The target is non-specific lipid-transfer protein-like 1 from Syrphini.

Target sequence: MNSQVIIEKIMEKMQAVDPAERTIFVIYQFHFTKADGTPSKSFVFDLKDLKIYEGTTDKADGEVTIIDEDFYALVSKKMSLDEYIASGKAKMSGNVSDLKKLVEKYHI

Starting nanobody, numbered sequentially along the chain: QVQLVESGGGLVQAGGSLRLSCAASGFTFSKYAMAWYRQAPGKEREWVAAIFKDPSRKKYADSVKGRFTISRDNAKNTVYLQMNSLKPEDTAVYYCYVFVDRDYWGQGTQVTVSA

A model of the two together, with the target as the first chain:
């Protein structure tokens, strides 16, 4: 499943959340790579305005780089986030303290 | 409140062995994967090994496979790195790592392998 289709499903999940129950208000910059580290697409996950768009921003609270092929397994919780990160397959910078909550709240 | 404290580094001759320990506190240790990283002078920090919640599940960087063994003792909240057949290229500061709600790093322990 390609990343664009996955992102559309996540946005549908975000639109279904009761505004009064929102707890995540960060902007995350996601970068996808091929398994060999070659850059692919980048997306901005704007959890303040509940939108996801292709591109980059200078307003991100945190940045996360993951392998494109692993994205579905991570956001569907078929693969453990902490084990993925521990295996050295992710790069992260900035404030990533909401990343685990993001997966738990908006998983597909 | 999450703390990781490495120990066991030192100076060792090439071909020798060292055992690193990382004492963990401030989180439910048995529920998280643990990793070791290292950083040689002038180089970026590199991943070395990981051990998962199931302690039999382990992964290693190609450069250390067959020489290093990661293990954990959940009763002692400690992760270990047994380093055998050490090479001068293994000289680095070794860091213990966990991702709980964010990434946490230890202060590191120096390993120096002399020719």
């Amino acid at each position: 499943m390609n990343s664009q289709v996955i992102i559309e499903k996540i946005m549908e999940k975000m639109q279904a959340v009761d505004p009064a129950e929102r707890t995540i208000f960060v902007i995350y910059q996601f970068h996808f790579t091929k398994a060999d580290g070659t850059p692919s697409k980048s997306f901005v996950f704007d959890l303040k305005d509940l939108k996801i768009y292709e591109g980059t921003t200078d307003k991100a609270d945190g940045e996360v780089t993951i392998i494109d092929e692993d994205f579905y397994a991570l956001v569907s919780k078929k693969m453990s986030l902490d084990e993925y990160i521990a295996s050295g397959k992710a790069k992260m910078s900035g404030n990533v303290s909401d990343l685990k909550k993001l997966v738990e709240k908006y998983h597909i | 409140q999450v703390q990781l404290v490495e120990s066991g580094g030192g100076l060792v001759q090439a071909g020798g062995s060292l055992r690193l320990s990382c004492a963990a506190s401030g989180f439910t240790f048995s529920k998280y994967a643990m990793a070791w990283y290292r950083q040689a002078p002038g180089k970026e920090r590199e991943w070395v090994a990981a051990i998962f919640k199931d302690p039999s599940r382990k992964k290693y960087a190609d450069s250390v496979k067959g020489r290093f063994t990661i293990s954990r003792d959940n009763a002692k909240n400690t992760v270990y790195l047994q380093m055998n057949s050490l090479k001068p290229e293994d000289t680095a500061v070794y860091y213990c790592y966990v991702f709980v709600d964010r990434d946490y790093w230890g202060q590191g322990t120096q390993v120096t392998v002399s020719a």

Every structure and outcome here comes from computation, and none has been measured.

## Round 1

Problem: Is the nanobody predicted to bind better with D101E in CDR3?

Solution: No, about the same. Either acid only grazes target V96 and S97, so the extra length adds little. The starting design remains the template, the best so far, on which each mutation is made.

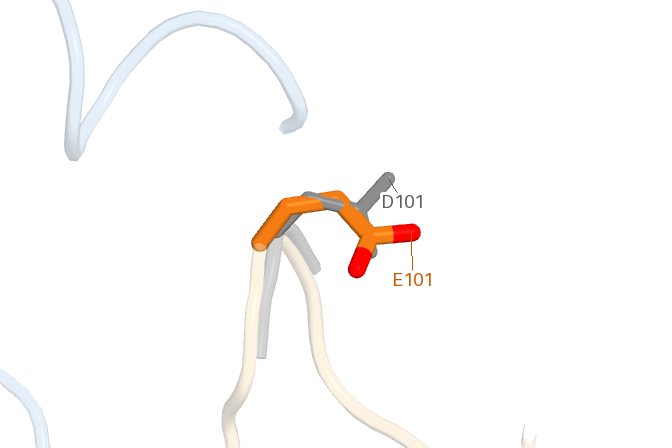
D101E, with no target residue near enough to draw; close-ups show old side chains in gray, new ones in orange and target residues in blue. In every panel, a dashed line is a polar contact in that particular model; a bond that most other predictions lack is treated as absent in the text.

## Round 2

Problem: Which way does predicted affinity move with F99L in CDR3?

Solution: Downward. Phenylalanine rests against target L81, I85 and M92, a hydrophobic patch. Leucine keeps L81 and I85 and adds D82 but loses M92, suggesting that the ring covers the patch better. F99 stays.

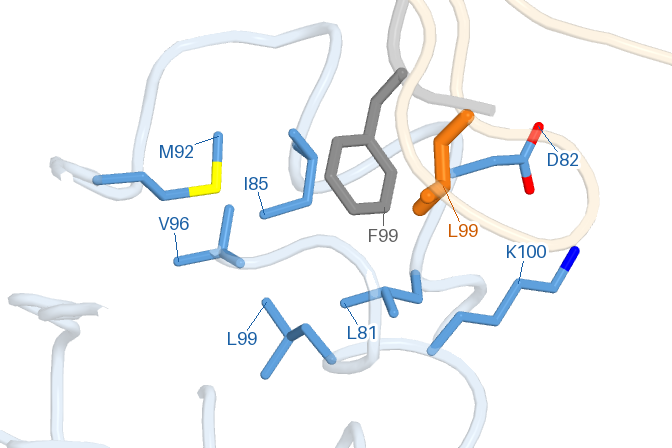
F99L with target L81, D82, I85 and M92.

## Round 3

Problem: Where does F99I stand against the template in predicted binding?

Solution: Far behind. The model cannot place this variant reliably. Isoleucine is hydrophobic too, but its branched shape may be a poor substitute for a flat ring.

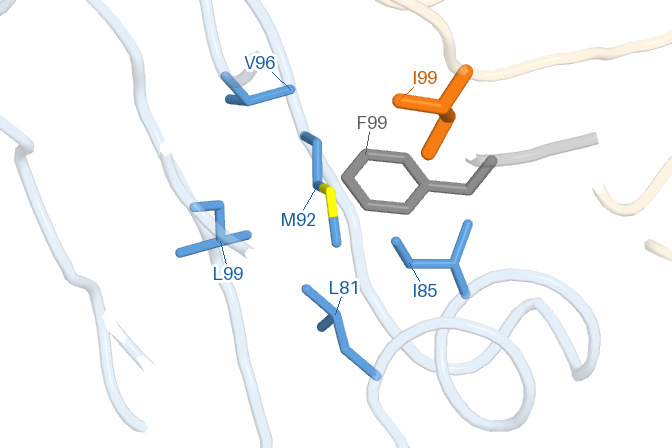
F99I with target L81, I85 and M92.

## Round 4

Problem: Do Y97L and F99G together, both in CDR3, raise predicted binding?

Solution: They don't; they lower it sharply. Leucine preserves the tyrosine's contact with target I85, while glycine gives up the ring's packing and only brushes D82 and I85. The missing ring is a plausible cause, though Y97L is not tested alone.

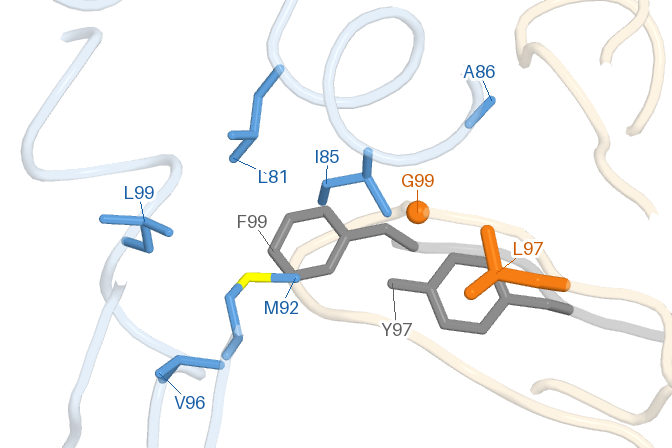
Y97L and F99G with target L81, I85, A86 and M92.

## Round 5

Problem: Going by predicted binding, would you regret ordering F52D with K53L in CDR2?

Solution: Probably; it gets much worse. In the template, F52 lies against target E83 and S87, and K53 skims E83. The variant has no dependable pose. Adding an acid and removing a base beside a glutamate could be unfavorable, but their effects cannot be separated.

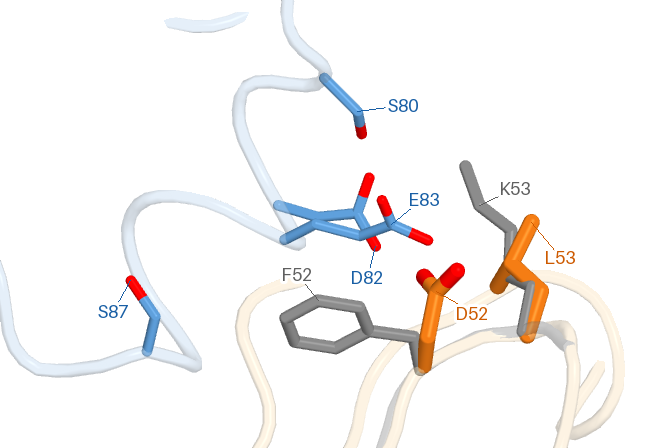
F52D and K53L laid onto the template's pose, with target D82, E83 and S87.

## Round 6

Problem: Where does F99A land relative to the template in predicted affinity?

Solution: Below it. Alanine touches target V96 instead of L81, I85 and M92. Binder D101 gains backbone hydrogen bonds to target V96 and S97, but binder Y32 and A33 lose contacts with target D82 and E83. The new bonds apparently cannot make up the loss.

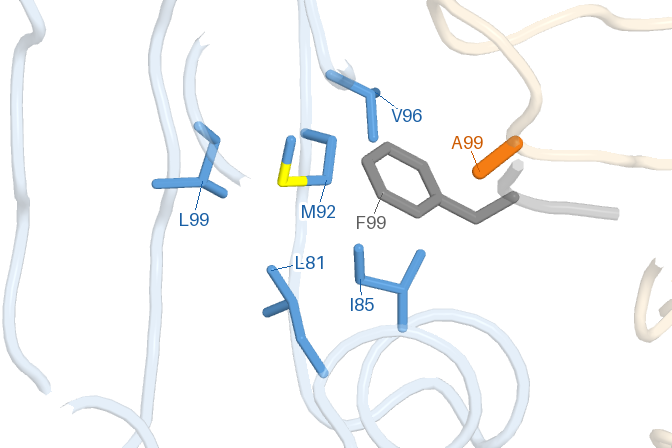
F99A with target L81, I85, M92 and V96.

## Round 7

Problem: Is the nanobody predicted to bind better with Y32I in CDR1?

Solution: Yes, better. Isoleucine keeps the packing against target D82 and gives up the tyrosine's hydrogen bond to target K100. Binder V100 now bonds to that lysine through its own backbone, while binder F99 leaves target L81. The smaller side chain may let CDR3 settle differently. Y32I joins the template.

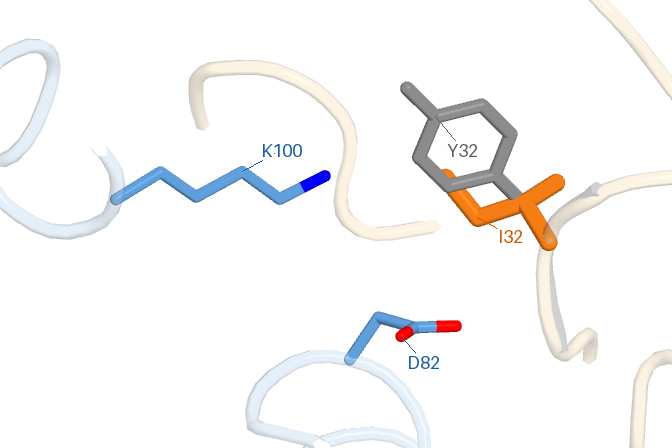
Y32I with target D82 and K100.

## Round 8

Problem: Which way does predicted affinity move with R57K in CDR2?

Solution: It hardly moves. Arginine forms a salt bridge with target E83, whereas lysine finds no lasting contact. The bridge seems dispensable, at least while the positive charge remains. R57 stays.

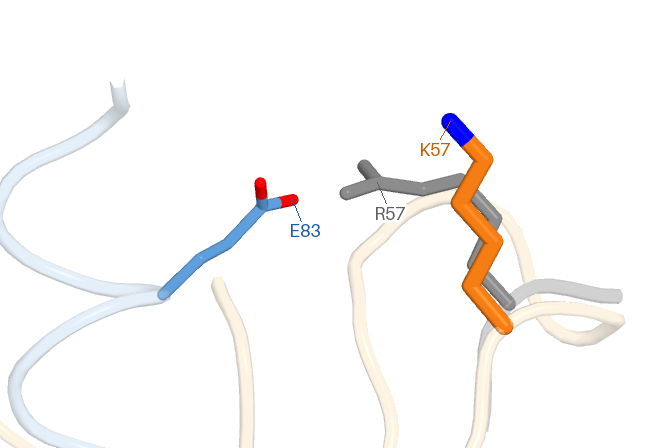
R57K with target E83.

## Round 9

Problem: Where does A33I in CDR1, paired with F99H, stand in predicted binding?

Solution: Far behind the template, with no reliable pose. Binder A33 sits against target E83 and bonds to D82 through its backbone, while F99 now covers target I85, M92, V96 and K100. Crowding at 33, a more polar ring at 99, or both could be responsible.

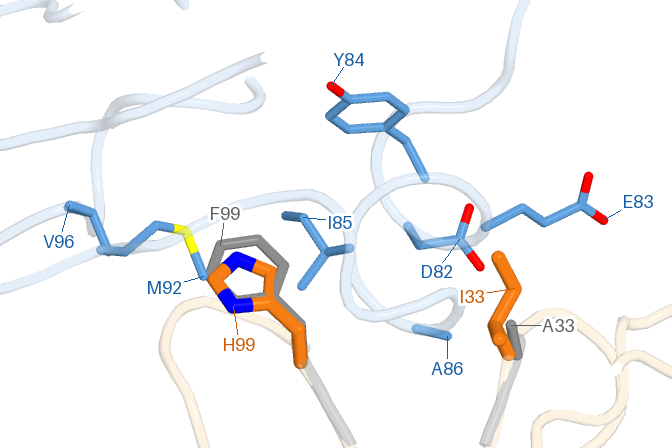
A33I and F99H laid onto the template's pose, with target D82, E83, I85 and M92.

## Round 10

Problem: Does A33F raise predicted binding?

Solution: It doesn't; it lowers it greatly, and the model finds no convincing placement. Alanine lies close against the target helix at D82 and E83, where a large ring probably has no room.

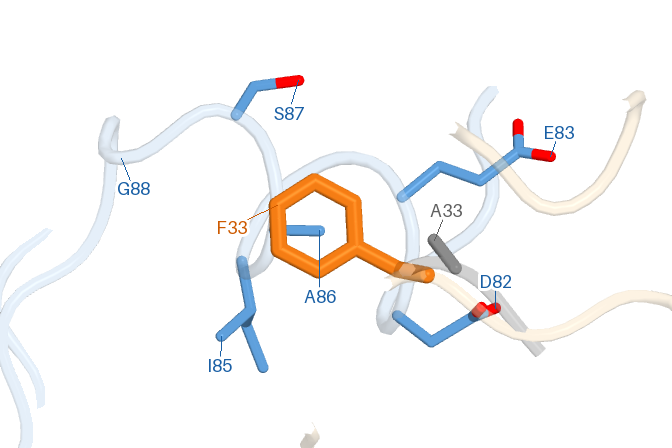
A33F laid onto the template's pose, with target D82, E83 and A86.

## Round 11

Problem: Going by predicted binding, would you regret ordering F99S?

Solution: Probably; it gets far worse, and the pose becomes uncertain. A small, polar serine is unlikely to replace the ring's packing against target I85, M92, V96 and K100.

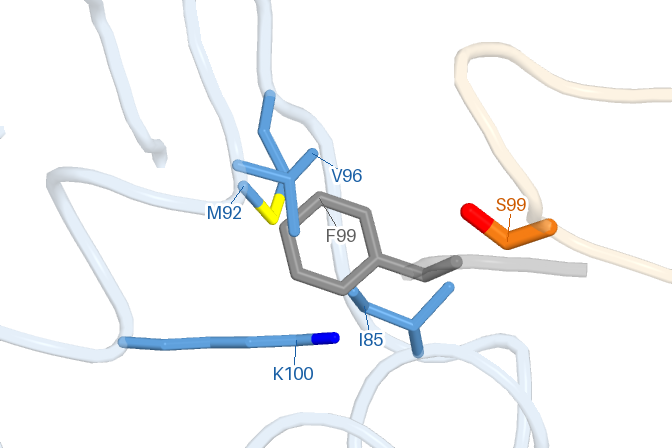
F99S with target I85, M92, V96 and K100.

## Round 12

Problem: Where does I32L land in predicted affinity?

Solution: On par with the template. Both isomers rest against target D82, so the position of the branch seems unimportant here. I32 stays.

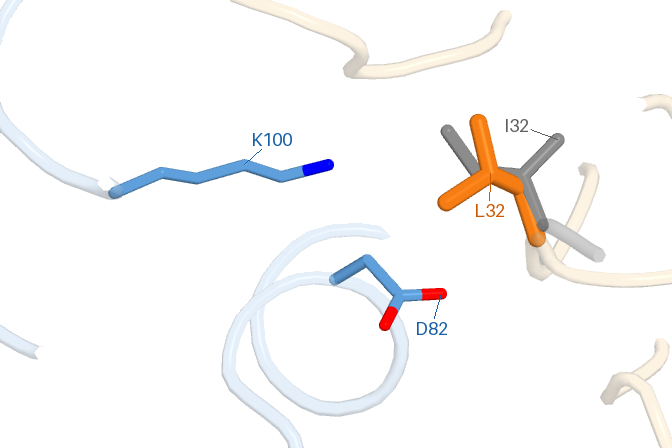
I32L with target D82 and K100.

## Round 13

Problem: Is the nanobody predicted to bind better with D103E in CDR3?

Solution: Yes, better. Aspartate has no persistent contact, while glutamate packs against M92 in a target strand. Binder A33 also gains packing against target D82. The charge is unchanged, so the extra methylene's reach is the likely benefit. D103E joins the template.

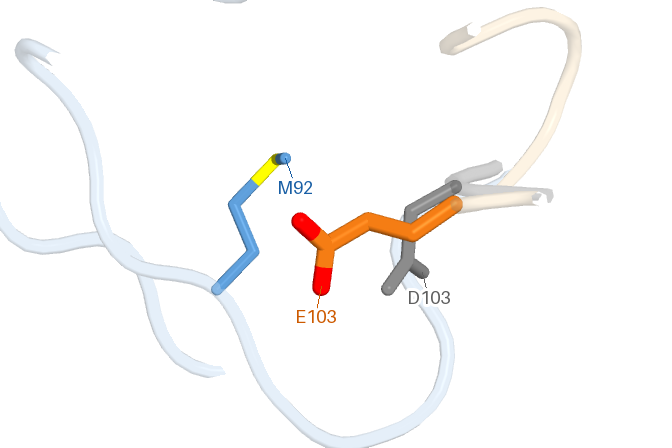
D103E with target M92.

## Round 14

Problem: Which way does predicted affinity move with I32V?

Solution: It stays about where it is. The shorter valine only brushes target D82. Binder A33 loses packing against target D82 and E83, and binder A35 against target A86. These losses do not explain the level result. I32 stays.

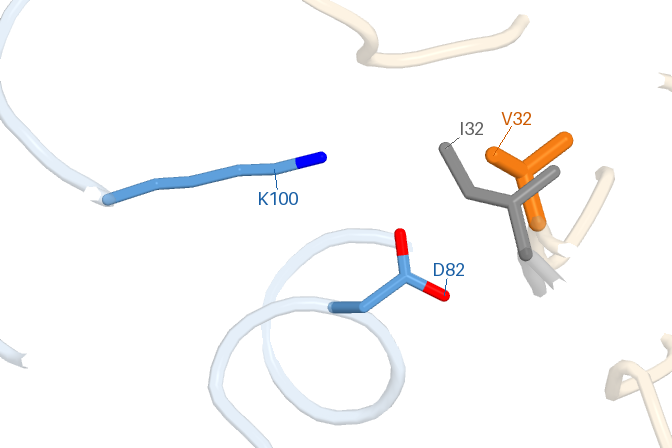
I32V with target D82 and K100.

## Round 15

Problem: Where does K31N in CDR1 stand in predicted binding?

Solution: Level with the template. Lysine and asparagine both just skim target D82, so this positive charge appears to contribute little. K31 stays.

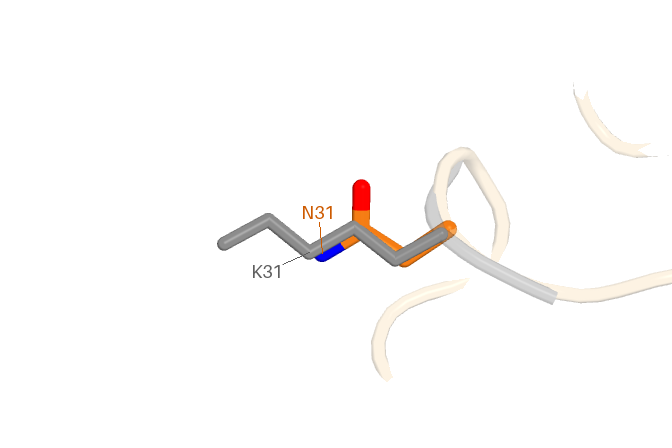
K31N, with no target residue near enough to draw.

## Round 16

Problem: Do A33P and K53N together raise predicted binding?

Solution: They do. Proline keeps the packing against target D82 and E83, though it lacks the amide hydrogen for a backbone bond to D82. Asparagine drops the lysine's faint contact with E83, and binder I32 and A35 lose their packing on the target.

These contacts do not account for the gain. Proline may stiffen CDR1 in a useful shape, but neither mutation is tested alone. Both join the template.

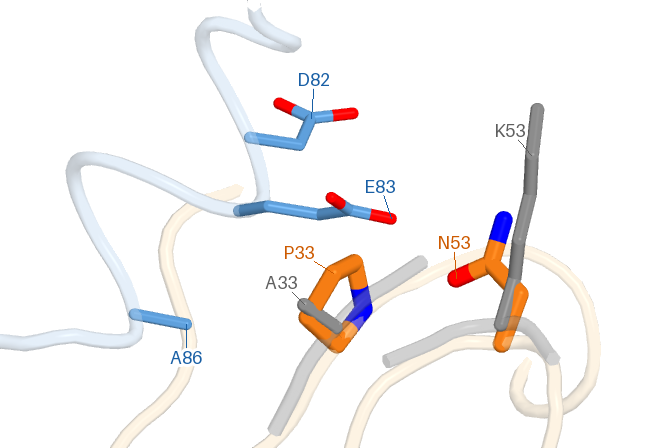
A33P and K53N with target D82, E83 and A86.

## Round 17

Problem: Going by predicted binding, would you regret ordering R57K on this template?

Solution: Not really; it is essentially unchanged. The salt bridge to target E83 dwindles to a glancing contact, again with no evident cost. R57 stays.

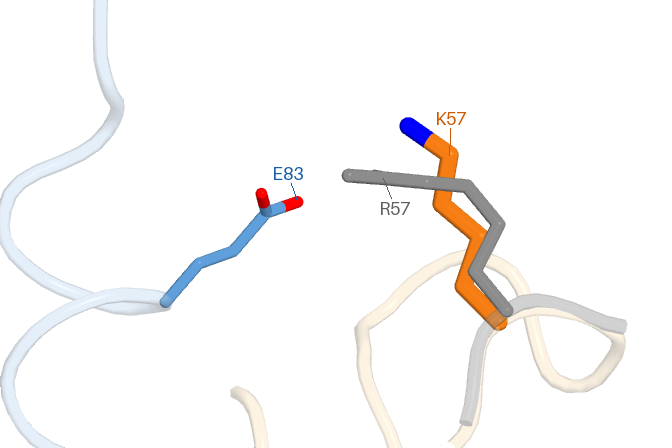
R57K with target E83.

## Round 18

Problem: Where does P33N land in predicted affinity?

Solution: Far below the template. Asparagine forms a hydrogen bond to the backbone of target D82, but proline's packing against D82 and E83 disappears and the nanobody shifts. This spot appears to prefer a compact, nonpolar residue.

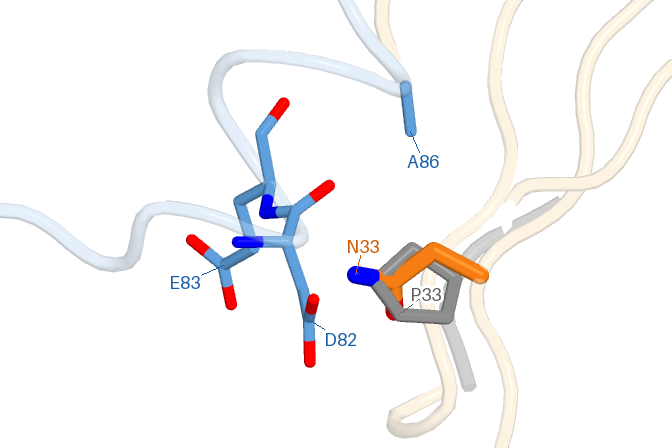
P33N with target D82, E83 and A86.

## Round 19

Problem: Is the nanobody predicted to bind better with M34V in CDR1 and R57Y in CDR2?

Solution: No, worse. Valine loses the methionine's light touch on target A86, and tyrosine loses the salt bridge to E83. Since lysine is tolerated at 57, losing the charge may matter more than losing the bridge, but M34V could equally be responsible. Neither is kept.

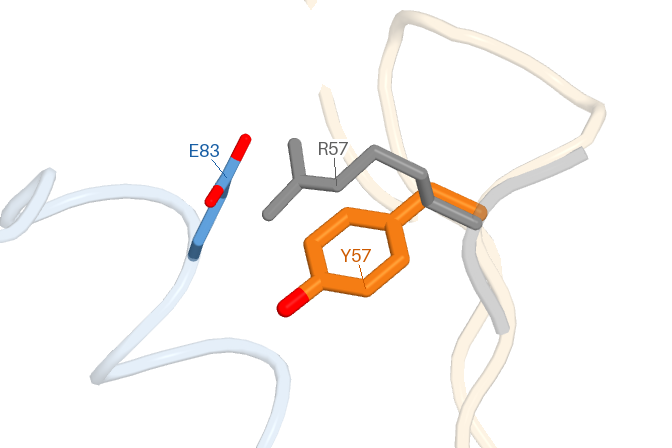
R57Y with target E83.

## What the predictions favor

The best design carries Y32I, A33P, K53N and D103E. It is predicted to bind far better than the start, with a confidently modelled interface.

Final sequence: QVQLVESGGGLVQAGGSLRLSCAASGFTFSKIPMAWYRQAPGKEREWVAAIFNDPSRKKYADSVKGRFTISRDNAKNTVYLQMNSLKPEDTAVYYCYVFVDREYWGQGTQVTVSA

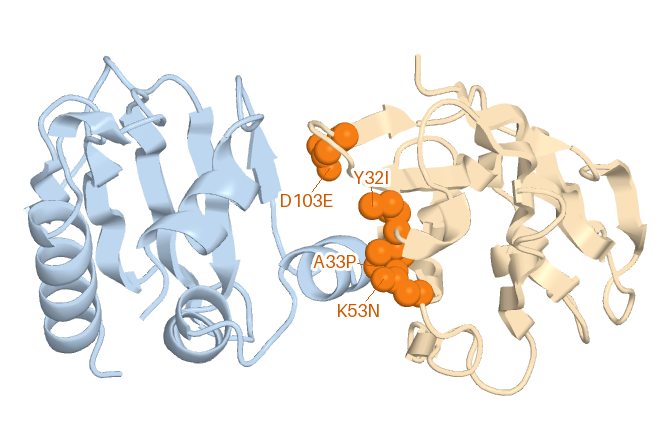
The final complex, with the target pale blue, the binder pale orange and side chains that differ from the start as orange spheres.

The predictions favor phenylalanine at binder position 99, spread across target I85, M92, V96 and K100. Beside it, binder Y97 meets target I85, the longer acid at 103 reaches M92, and the backbone of binder V100 bonds to target K100.

Against the target helix, they favor a compact alanine or proline at binder position 33, next to D82 and E83, and an aliphatic residue over tyrosine at 32. Binder F52 and R57 also meet E83, with lysine serving about as well at 57. Binder A50 packs against target A86, while framework W47 bonds to that residue's backbone and covers S87 and G88; neither is varied here.

The predictions argue against replacing binder F99, putting a bulky or polar side chain at 33, and making the paired mutations F52D with K53L or M34V with R57Y. On this surface, they appear to reward close packing more consistently than added hydrogen bonds.